Side-chain swaps in a nanobody against holo-[acyl-carrier-protein] synthase

Target, bacterial holo-[acyl-carrier-protein] synthase: MIIGIGSDLSDIRRIQASLDRFGDRFRHRVFTEIERTRSDRKADAAASYAKRFAAKEACAKALGTGMRRGVFWRDMGVVNMRSGQPTMALTGGALRRLEEITPPGMTAHIHLSLTDDHPYAQAFVIIEALPAAPSAAE

Starting nanobody, numbered sequentially along the chain: EVQLVESGGGLVQAGESLRLSCAASGSTSGISSMGWYRQPPGKQREGVAAIYSDGEIRYAESVKGRFAISKANAKNTVYLQMNSLRPEDTAVYYCKVHRLGRSYWGQGTQVTVSS

Backbone model:
């Protein structure tokens, strides 16, 4: 069952401006080390940062809190699965909020899609609840 | 991939203690929480205790003051000390680990508290 949905549209030009104006303060306040490492290797680093910014906003909307009530920017990080598909790694308050919204006996699965078409970057997040793995008797 | 090995369940009398353990192995870097859930007979699975990588610990209200969660970081092992056990604590207890956008569950261990 779907237990959360969120989307966000970021202006790459605004992200570039924040990178230019605030530099490392903006990068370290908002982005995880994995996200910074990935984005800094791209020819268009601003587009990569903008997609990840949109992903965090979309995830916070899917959690139903926004960036409030202990859900911080750095608690939500874009990572890649072995397949290469992106997802959100949740820690701290974001993880605790995910657990709060997940029905008893279920486990949450985060689906993330990213795209950009200059000057915009977009993210979609769906939080799906699936039955938790049954006991060994099954 | 994370593998979980649980131990410590059993049959005890009310007022006695048990200690559960859960060892995580395999790909354990990036674990953001370790904890315990339980499923009482005929009821839904419920959270019992969790310890998070930011150092926060949470307990269900029904077990505060009686149960204690702790972690041996070098072993990636979480423990649940269950004191002053009551018949209503009877359940299958599951270890849960969250790593990199996925949750992993143990097979469960039966705890039975007789009066």
């Amino acid at each position: 069952m779907i237990i959360g949905i969120g989307s966000d549209l970021s202006d790459i030009r605004r992200i570039q401006a924040s990178l230019d104006r605030f530099g490392d303060r903006f990068r370290h306040r908002v982005f995880t080390e994995i996200e910074r490492t990935r984005s800094d290797r791209k020819a268009d680093a601003a587009a990569s940062y903008a997609k990840r910014f949109a992903a965090k906003e979309a995830c916070a909307k899917a959690l139903g809190t926004g960036m409030r009530r202990g859900v911080f920017w750095r608690d939500m990080g874009v990572v890649n699965m072995r397949s290469g598909q992106p997802t959100m790694a949740l820690t701290g308050g974001a993880l605790r909020r995910l657990e709060e919204i997940t029905p008893p006996g279920m486990t949450a699965h985060i689906h993330l899609s990213l795209t950009d078409d200059h000057p915009y970057a977009q993210a979609f997040v769906i939080i799906e609840a699936l039955p938790a793995a049954p006991s060994a008797a099954e | 991939e994370v593998q979980l090995v649980e131990s410590g369940g059993g049959l005890v009398q009310a007022g006695e203690s048990l200690r559960l353990s859960c060892a995580a192995s395999g790909s354990t870097s990036g674990i953001s929480s370790m904890g315990w859930y339980r499923q009482p007979p005929g009821k839904q699975r419920e959270g019992v205790a969790a310890i998070y990588s930011d150092g926060e610990i949470r307990y269900a209200e029904s077990v505060k003051g009686r149960f204690a969660i702790s972690k041996a970081n070098a072993k990636n092992t979480v423990y649940l000390q269950m004191n002053s056990l009551r018949p209503e604590d009877t359940a299958v207890y599951y270890c849960k680990v969250h790593r990199l956008g996925r949750s992993y569950w143990g097979q469960g261990t039966q705890v039975t508290v007789s009066s």

All structures and binding changes here were predicted by computer, and none was measured in the lab.

The first trial was p.Asp54Ser, in the binder's CDR2, where Asp54 formed a salt bridge with the target's helical Arg96. Relative to the starting design, predicted affinity was sharply lowered. The variant had no reliable placement on the target, probably because neutral serine could not replace the charge pairing.

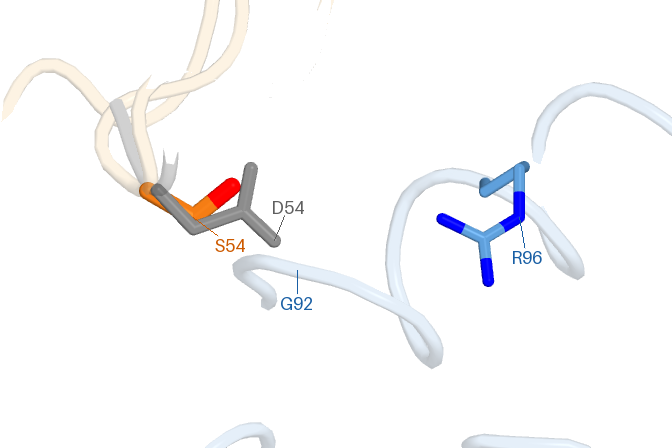
The p.Asp54Ser swap near target Gly92 and Arg96, with the old side chain gray, the new one orange and target residues blue. Here and below, any dashes link polar atoms that lie close in one sampled model; the text goes by what most predictions agree on, which may be fewer bonds.

Next came p.Arg58Tyr. This CDR2 arginine lay against target Arg96, despite their like charges, and made a salt bridge with target Glu100. Modelling suggested much poorer binding, with no dependable pose. Losing the attraction to Glu100 may have outweighed any relief from repulsion.

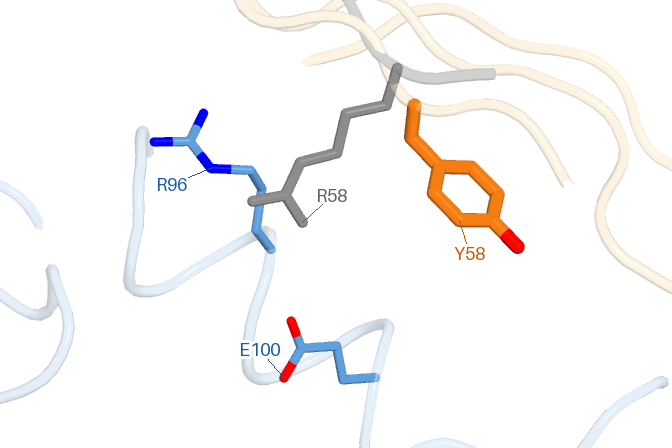
The p.Arg58Tyr swap beside target Arg96 and Glu100.

The third trial, p.Arg58Gly, removed that same side chain from beside target Arg96 and Glu100. Incorporating it greatly reduced predicted affinity and again left the pose uncertain. Since neither a ring nor an empty space served, arginine's reach and charge probably mattered.

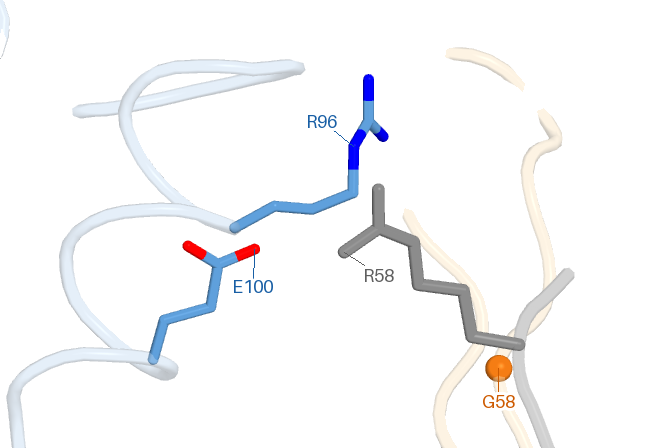
The p.Arg58Gly swap with target Arg96 and Glu100.

In p.Tyr52Phe, the original CDR2 tyrosine rested on target Leu95, Arg96 and Glu99 and hydrogen-bonded to Glu99. Computed affinity fell far below that of the start, and no convincing complex emerged. Phenylalanine lacks only the hydroxyl, which pointed to that hydrogen bond as important.

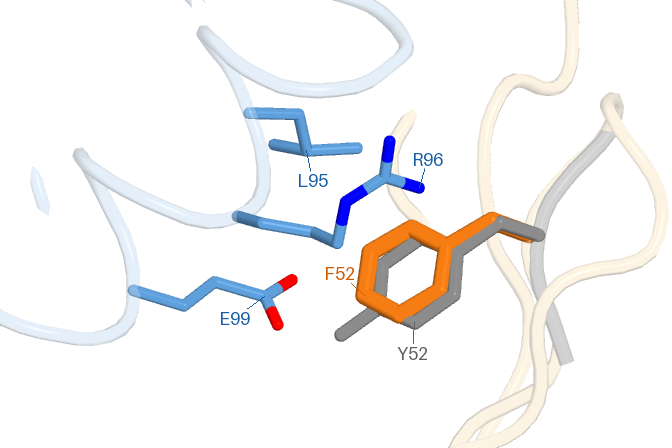
The p.Tyr52Phe swap against target Leu95, Arg96 and Glu99.

The fifth trial combined p.Ser32Trp/p.Asp54Gln/p.Arg58Gln. Binder Ser32, in CDR1, hydrogen-bonded to the backbone of target Leu90 and touched Thr91, while the other two residues held the salt bridges to target Arg96 and Glu100. The prediction suggested far weaker binding, without a trustworthy pose. Added bulk and two lost charges were all plausible causes, but could not be separated.

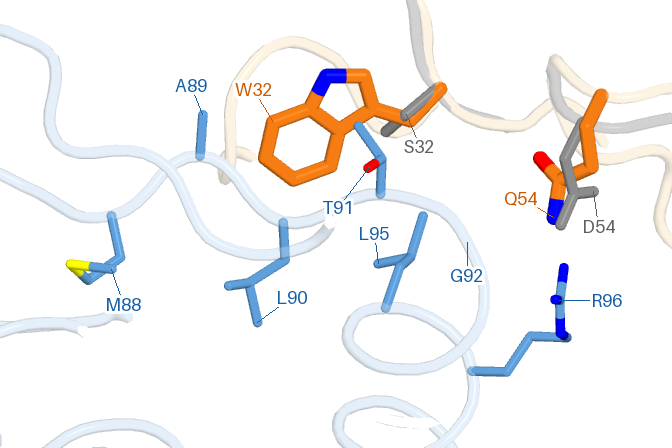
The p.Ser32Trp and p.Asp54Gln swaps, laid onto the earlier design's pose, near target Leu90, Thr91 and Arg96.

The next trial was p.Gly101Ser, in CDR3, where glycine only grazed target Met88 and Ala89. This swap greatly boosted predicted affinity, and the variant became the best design so far. Ser101 lay against Thr87, on a target strand, and hydrogen-bonded to it. Elsewhere, binder Ser33 gained a hydrogen bond to target Glu99, binder Arg45 met target Gly105, and binder Leu100 met target Ala89. A small polar side chain may have anchored the loop and helped its neighbors settle.

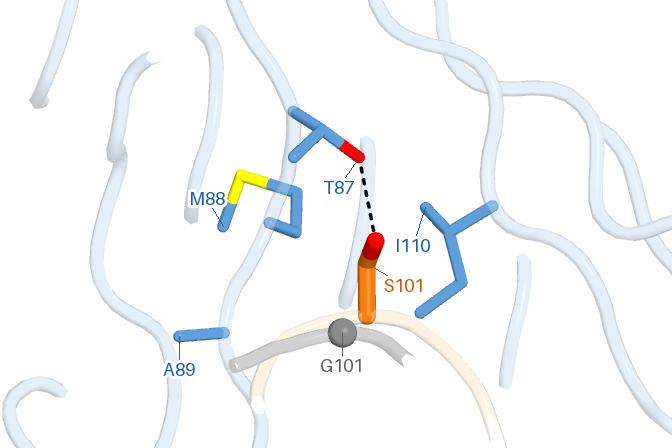
The p.Gly101Ser swap among target Thr87, Met88, Ala89 and Ile110.

With Ser101 carried forward, the seventh trial was p.Asp54Tyr/p.Arg102Thr. Binder Asp54 paired with target Arg96, and Arg102 in CDR3 merely brushed target Ala108 and His109. Against the best design so far, predicted affinity was sharply lowered, and the pose was unresolved. This fitted a need for negative charge at position 54, although the second swap could have contributed.

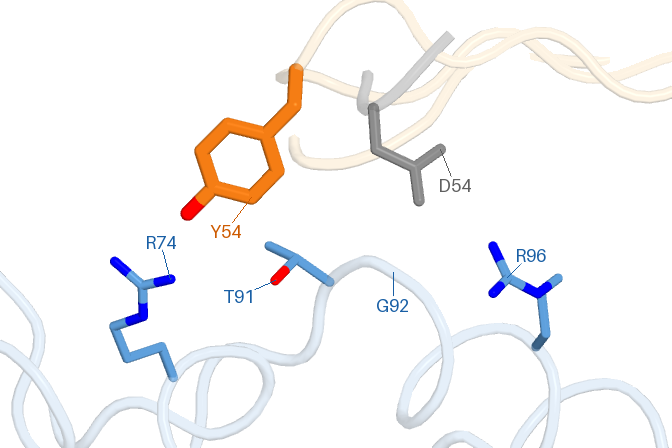
The p.Asp54Tyr swap near target Thr91, Gly92 and Arg96.

In p.Tyr52Phe/p.Tyr104Phe, binder Tyr52 again began with its hydrogen bond to target Glu99, while Tyr104 in CDR3 scarcely reached target Ser135. Modelling suggested much poorer binding. Phe52 still rested on target Leu95, Arg96 and Glu99 but made no hydrogen bond, and Phe104 had no consistent contact. Given the earlier single swap, the missing hydroxyl at position 52 was the likelier cause.

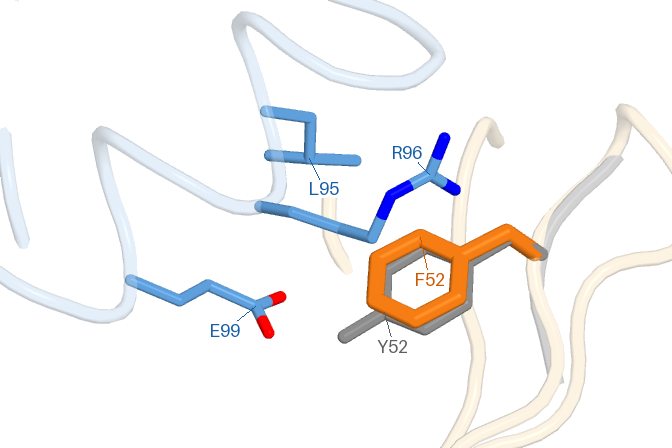
The p.Tyr52Phe swap with target Leu95, Arg96 and Glu99.

The ninth trial was p.Ser32Thr/p.Leu100Ile. Binder Ser32 bonded to the backbone of target Leu90 and touched Thr91; Leu100 in CDR3 lay on target Ala89 and shared a backbone hydrogen bond with Leu90. Incorporating the pair reduced predicted affinity. Both new residues kept those contacts, and Thr32 also pressed on Leu90. However, binder Lys96 lost its salt bridge to target Glu99, and binder Glu1 approached the like-charged target Glu138. The branched side chains may have shifted the fit.

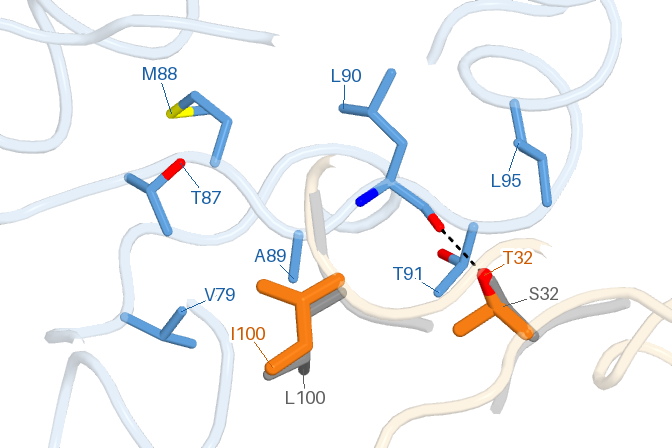
The p.Ser32Thr and p.Leu100Ile swaps near target Ala89, Leu90 and Thr91.

Then came p.Ser32Tyr/p.Leu100Phe/p.Ser103Thr. Binder Ser32 and Leu100 sat along target Ala89 to Thr91, and Ser103 in CDR3 lightly touched target Thr107 and Ala108. Computed affinity was far lower than for the best design so far, with no reliable pose. Two new rings may have crowded the surface around target Leu90, though no swap was isolated.

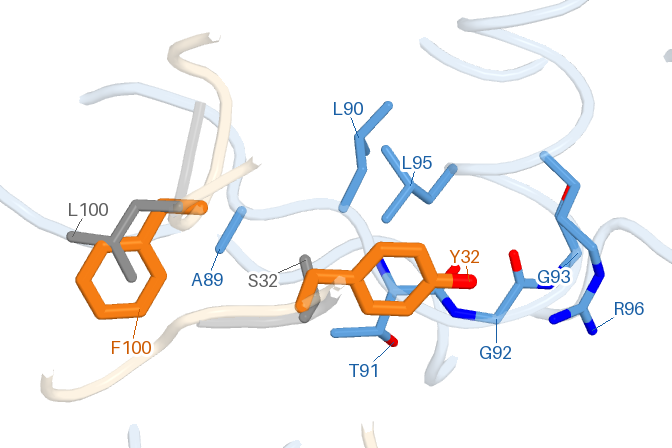
The p.Ser32Tyr and p.Leu100Phe swaps, laid onto the earlier design's pose, near target Ala89, Leu90 and Thr91.

The eleventh trial, p.Ser32Gly/p.Leu100Ile, changed the same two binder residues that hydrogen-bonded to target Leu90. The prediction suggested better binding, and both swaps were carried forward. Gly32 gave up its hydrogen bond and only skimmed the target, while Ile100 kept leucine's contacts. Binder Ser103 now lay on target Thr107 and paired backbones with Ala108, although binder Lys96 and Trp105 lost their bonds to target Glu99 and Thr107, respectively. This variant differed from the ninth only at position 32, so glycine was favored over threonine, perhaps by leaving room for CDR3 to settle. Isoleucine's own effect remained unknown.

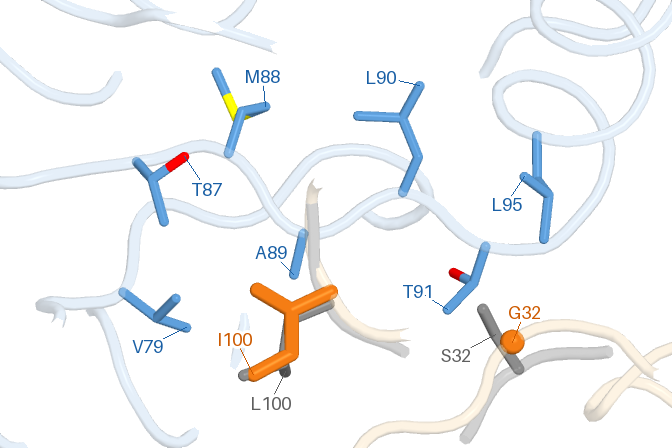
The p.Ser32Gly and p.Leu100Ile swaps near target Ala89, Leu90, Thr91 and Leu95.

Next was p.Glu56Val/p.His98Phe/p.Ser103Thr. Glu56 in CDR2 lay against target Arg96 and formed a salt bridge with it, His98 in CDR3 touched target Leu95, and Ser103 ran along target Thr107 and Ala108. Together the swaps boosted predicted affinity, giving a new best design so far. Val56 still touched Arg96, without the salt bridge. Phe98 reached both target Leu95 and Leu98, and Thr103 added a hydrogen bond to the Ala108 backbone. Binder Lys96 regained its salt bridge, while binder Arg45 and Ser101 lost packing against target Pro104 and Ile110, respectively. Better nonpolar packing and firmer strand pairing were plausible reasons, but no single swap could take the credit.

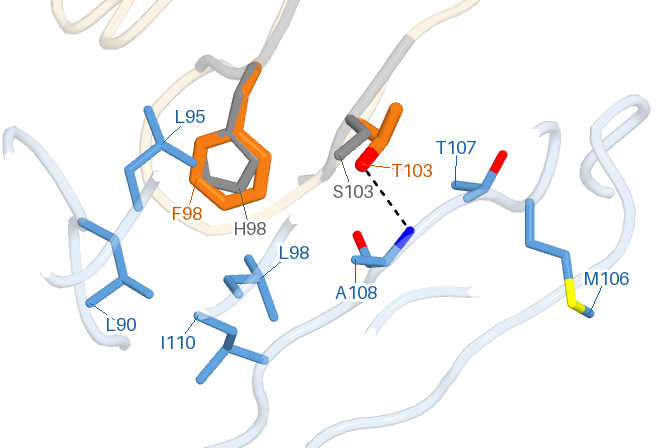
The p.His98Phe and p.Ser103Thr swaps near target Leu95, Leu98, Thr107 and Ala108.

On that design, p.Phe98Tyr added a hydroxyl to the ring lying on target Leu95 and Leu98. Predicted affinity was lowered. Tyr98 touched the same leucines, so the contacts did not explain the drop; burying a polar group there may have been costly.

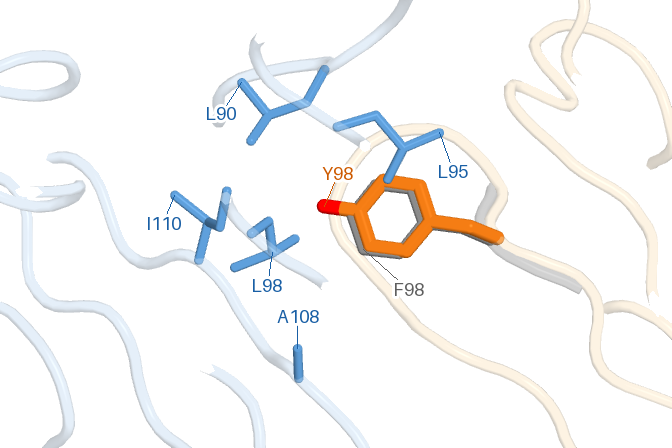
The p.Phe98Tyr swap beside target Leu95 and Leu98.

In p.Thr103Phe, the original threonine touched target Thr107 and hydrogen-bonded to the Ala108 backbone through both side chain and main chain. Modelling suggested poorer binding. Phe103 reached target Leu95, Leu98, Glu99 and Ala108 but made neither hydrogen bond. Binder Ile100 gained contact with target Val79, yet binder Ser33 lost its bond to target Glu99, and binder Arg45 and Trp105 left target Gly105. Extra packing apparently could not repay the lost strand pairing.

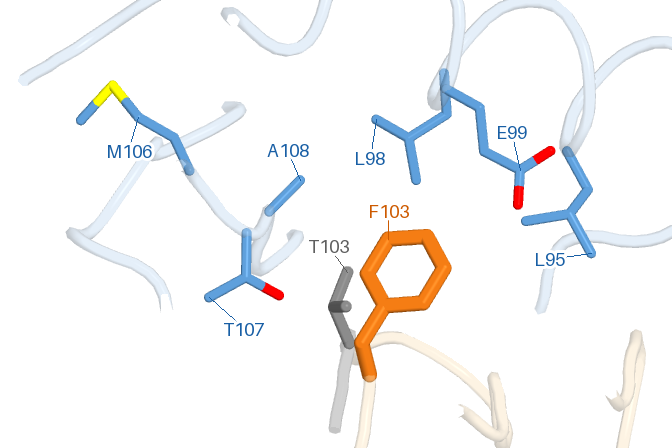
The p.Thr103Phe swap among target Leu95, Leu98, Glu99 and Ala108.

The fifteenth trial was p.Ser101Thr. Binder Ser101 touched and hydrogen-bonded to target Thr87 and paired backbones with target Ile110. Incorporating threonine greatly reduced predicted affinity. Thr101 lay on target Thr87 and Ala89 without either hydrogen bond, binder Arg102 left target His109, and binder Thr103 lost both bonds to target Ala108. One extra methyl group seemed enough to push CDR3 off the strand.

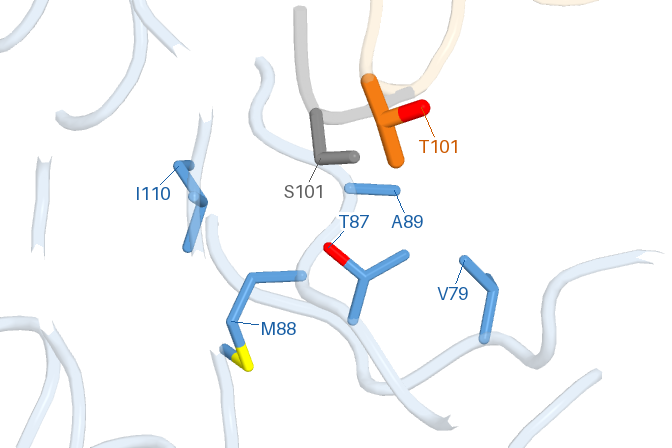
The p.Ser101Thr swap near target Thr87, Ala89 and Ile110.

The best design overall came from the twelfth trial and carried p.Ser32Gly/p.Glu56Val/p.His98Phe/p.Leu100Ile/p.Gly101Ser/p.Ser103Thr. It had a confidently modelled interface and far better predicted binding than the start.

Final nanobody: EVQLVESGGGLVQAGESLRLSCAASGSTSGIGSMGWYRQPPGKQREGVAAIYSDGVIRYAESVKGRFAISKANAKNTVYLQMNSLRPEDTAVYYCKVFRISRTYWGQGTQVTVSS

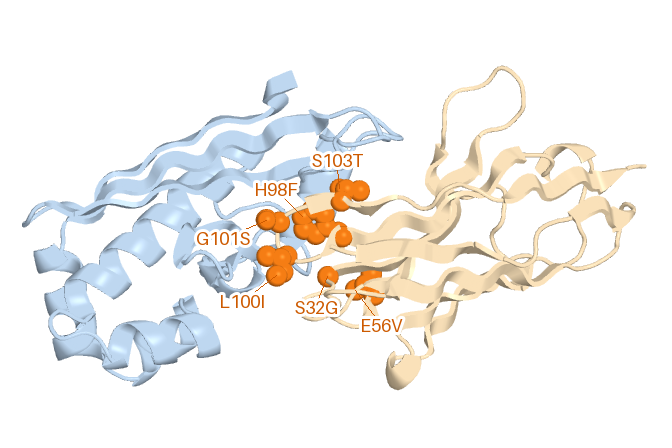
The final complex, with the target pale blue, the binder pale orange and side chains that differ from the start as orange spheres.

Against the target's helix, the predictions favored binder Asp54 for its charge pairing with Arg96, and Tyr52, with its hydroxyl, facing Glu99, supported by binder Ser33 and Lys96. They also favored keeping binder Arg58, although its salt bridge to target Glu100 was absent from the final model. Binder position 56 could do without a charge, and position 98 preferred phenylalanine to tyrosine against target Leu95 and Leu98.

Along the target's strands, the predictions favored an aliphatic residue at binder position 100 over Ala89, serine specifically at 101 beside Thr87, and a small hydroxyl-bearing residue at 103 beside Ala108, with CDR3 making backbone hydrogen bonds to target Leu90, Ala108 and Ile110. Binder position 32 did best in combination as glycine. The changes to avoid were removing the charges at binder positions 54 and 58, dropping the Tyr52 hydroxyl, and adding bulk at 32, 101 or 103.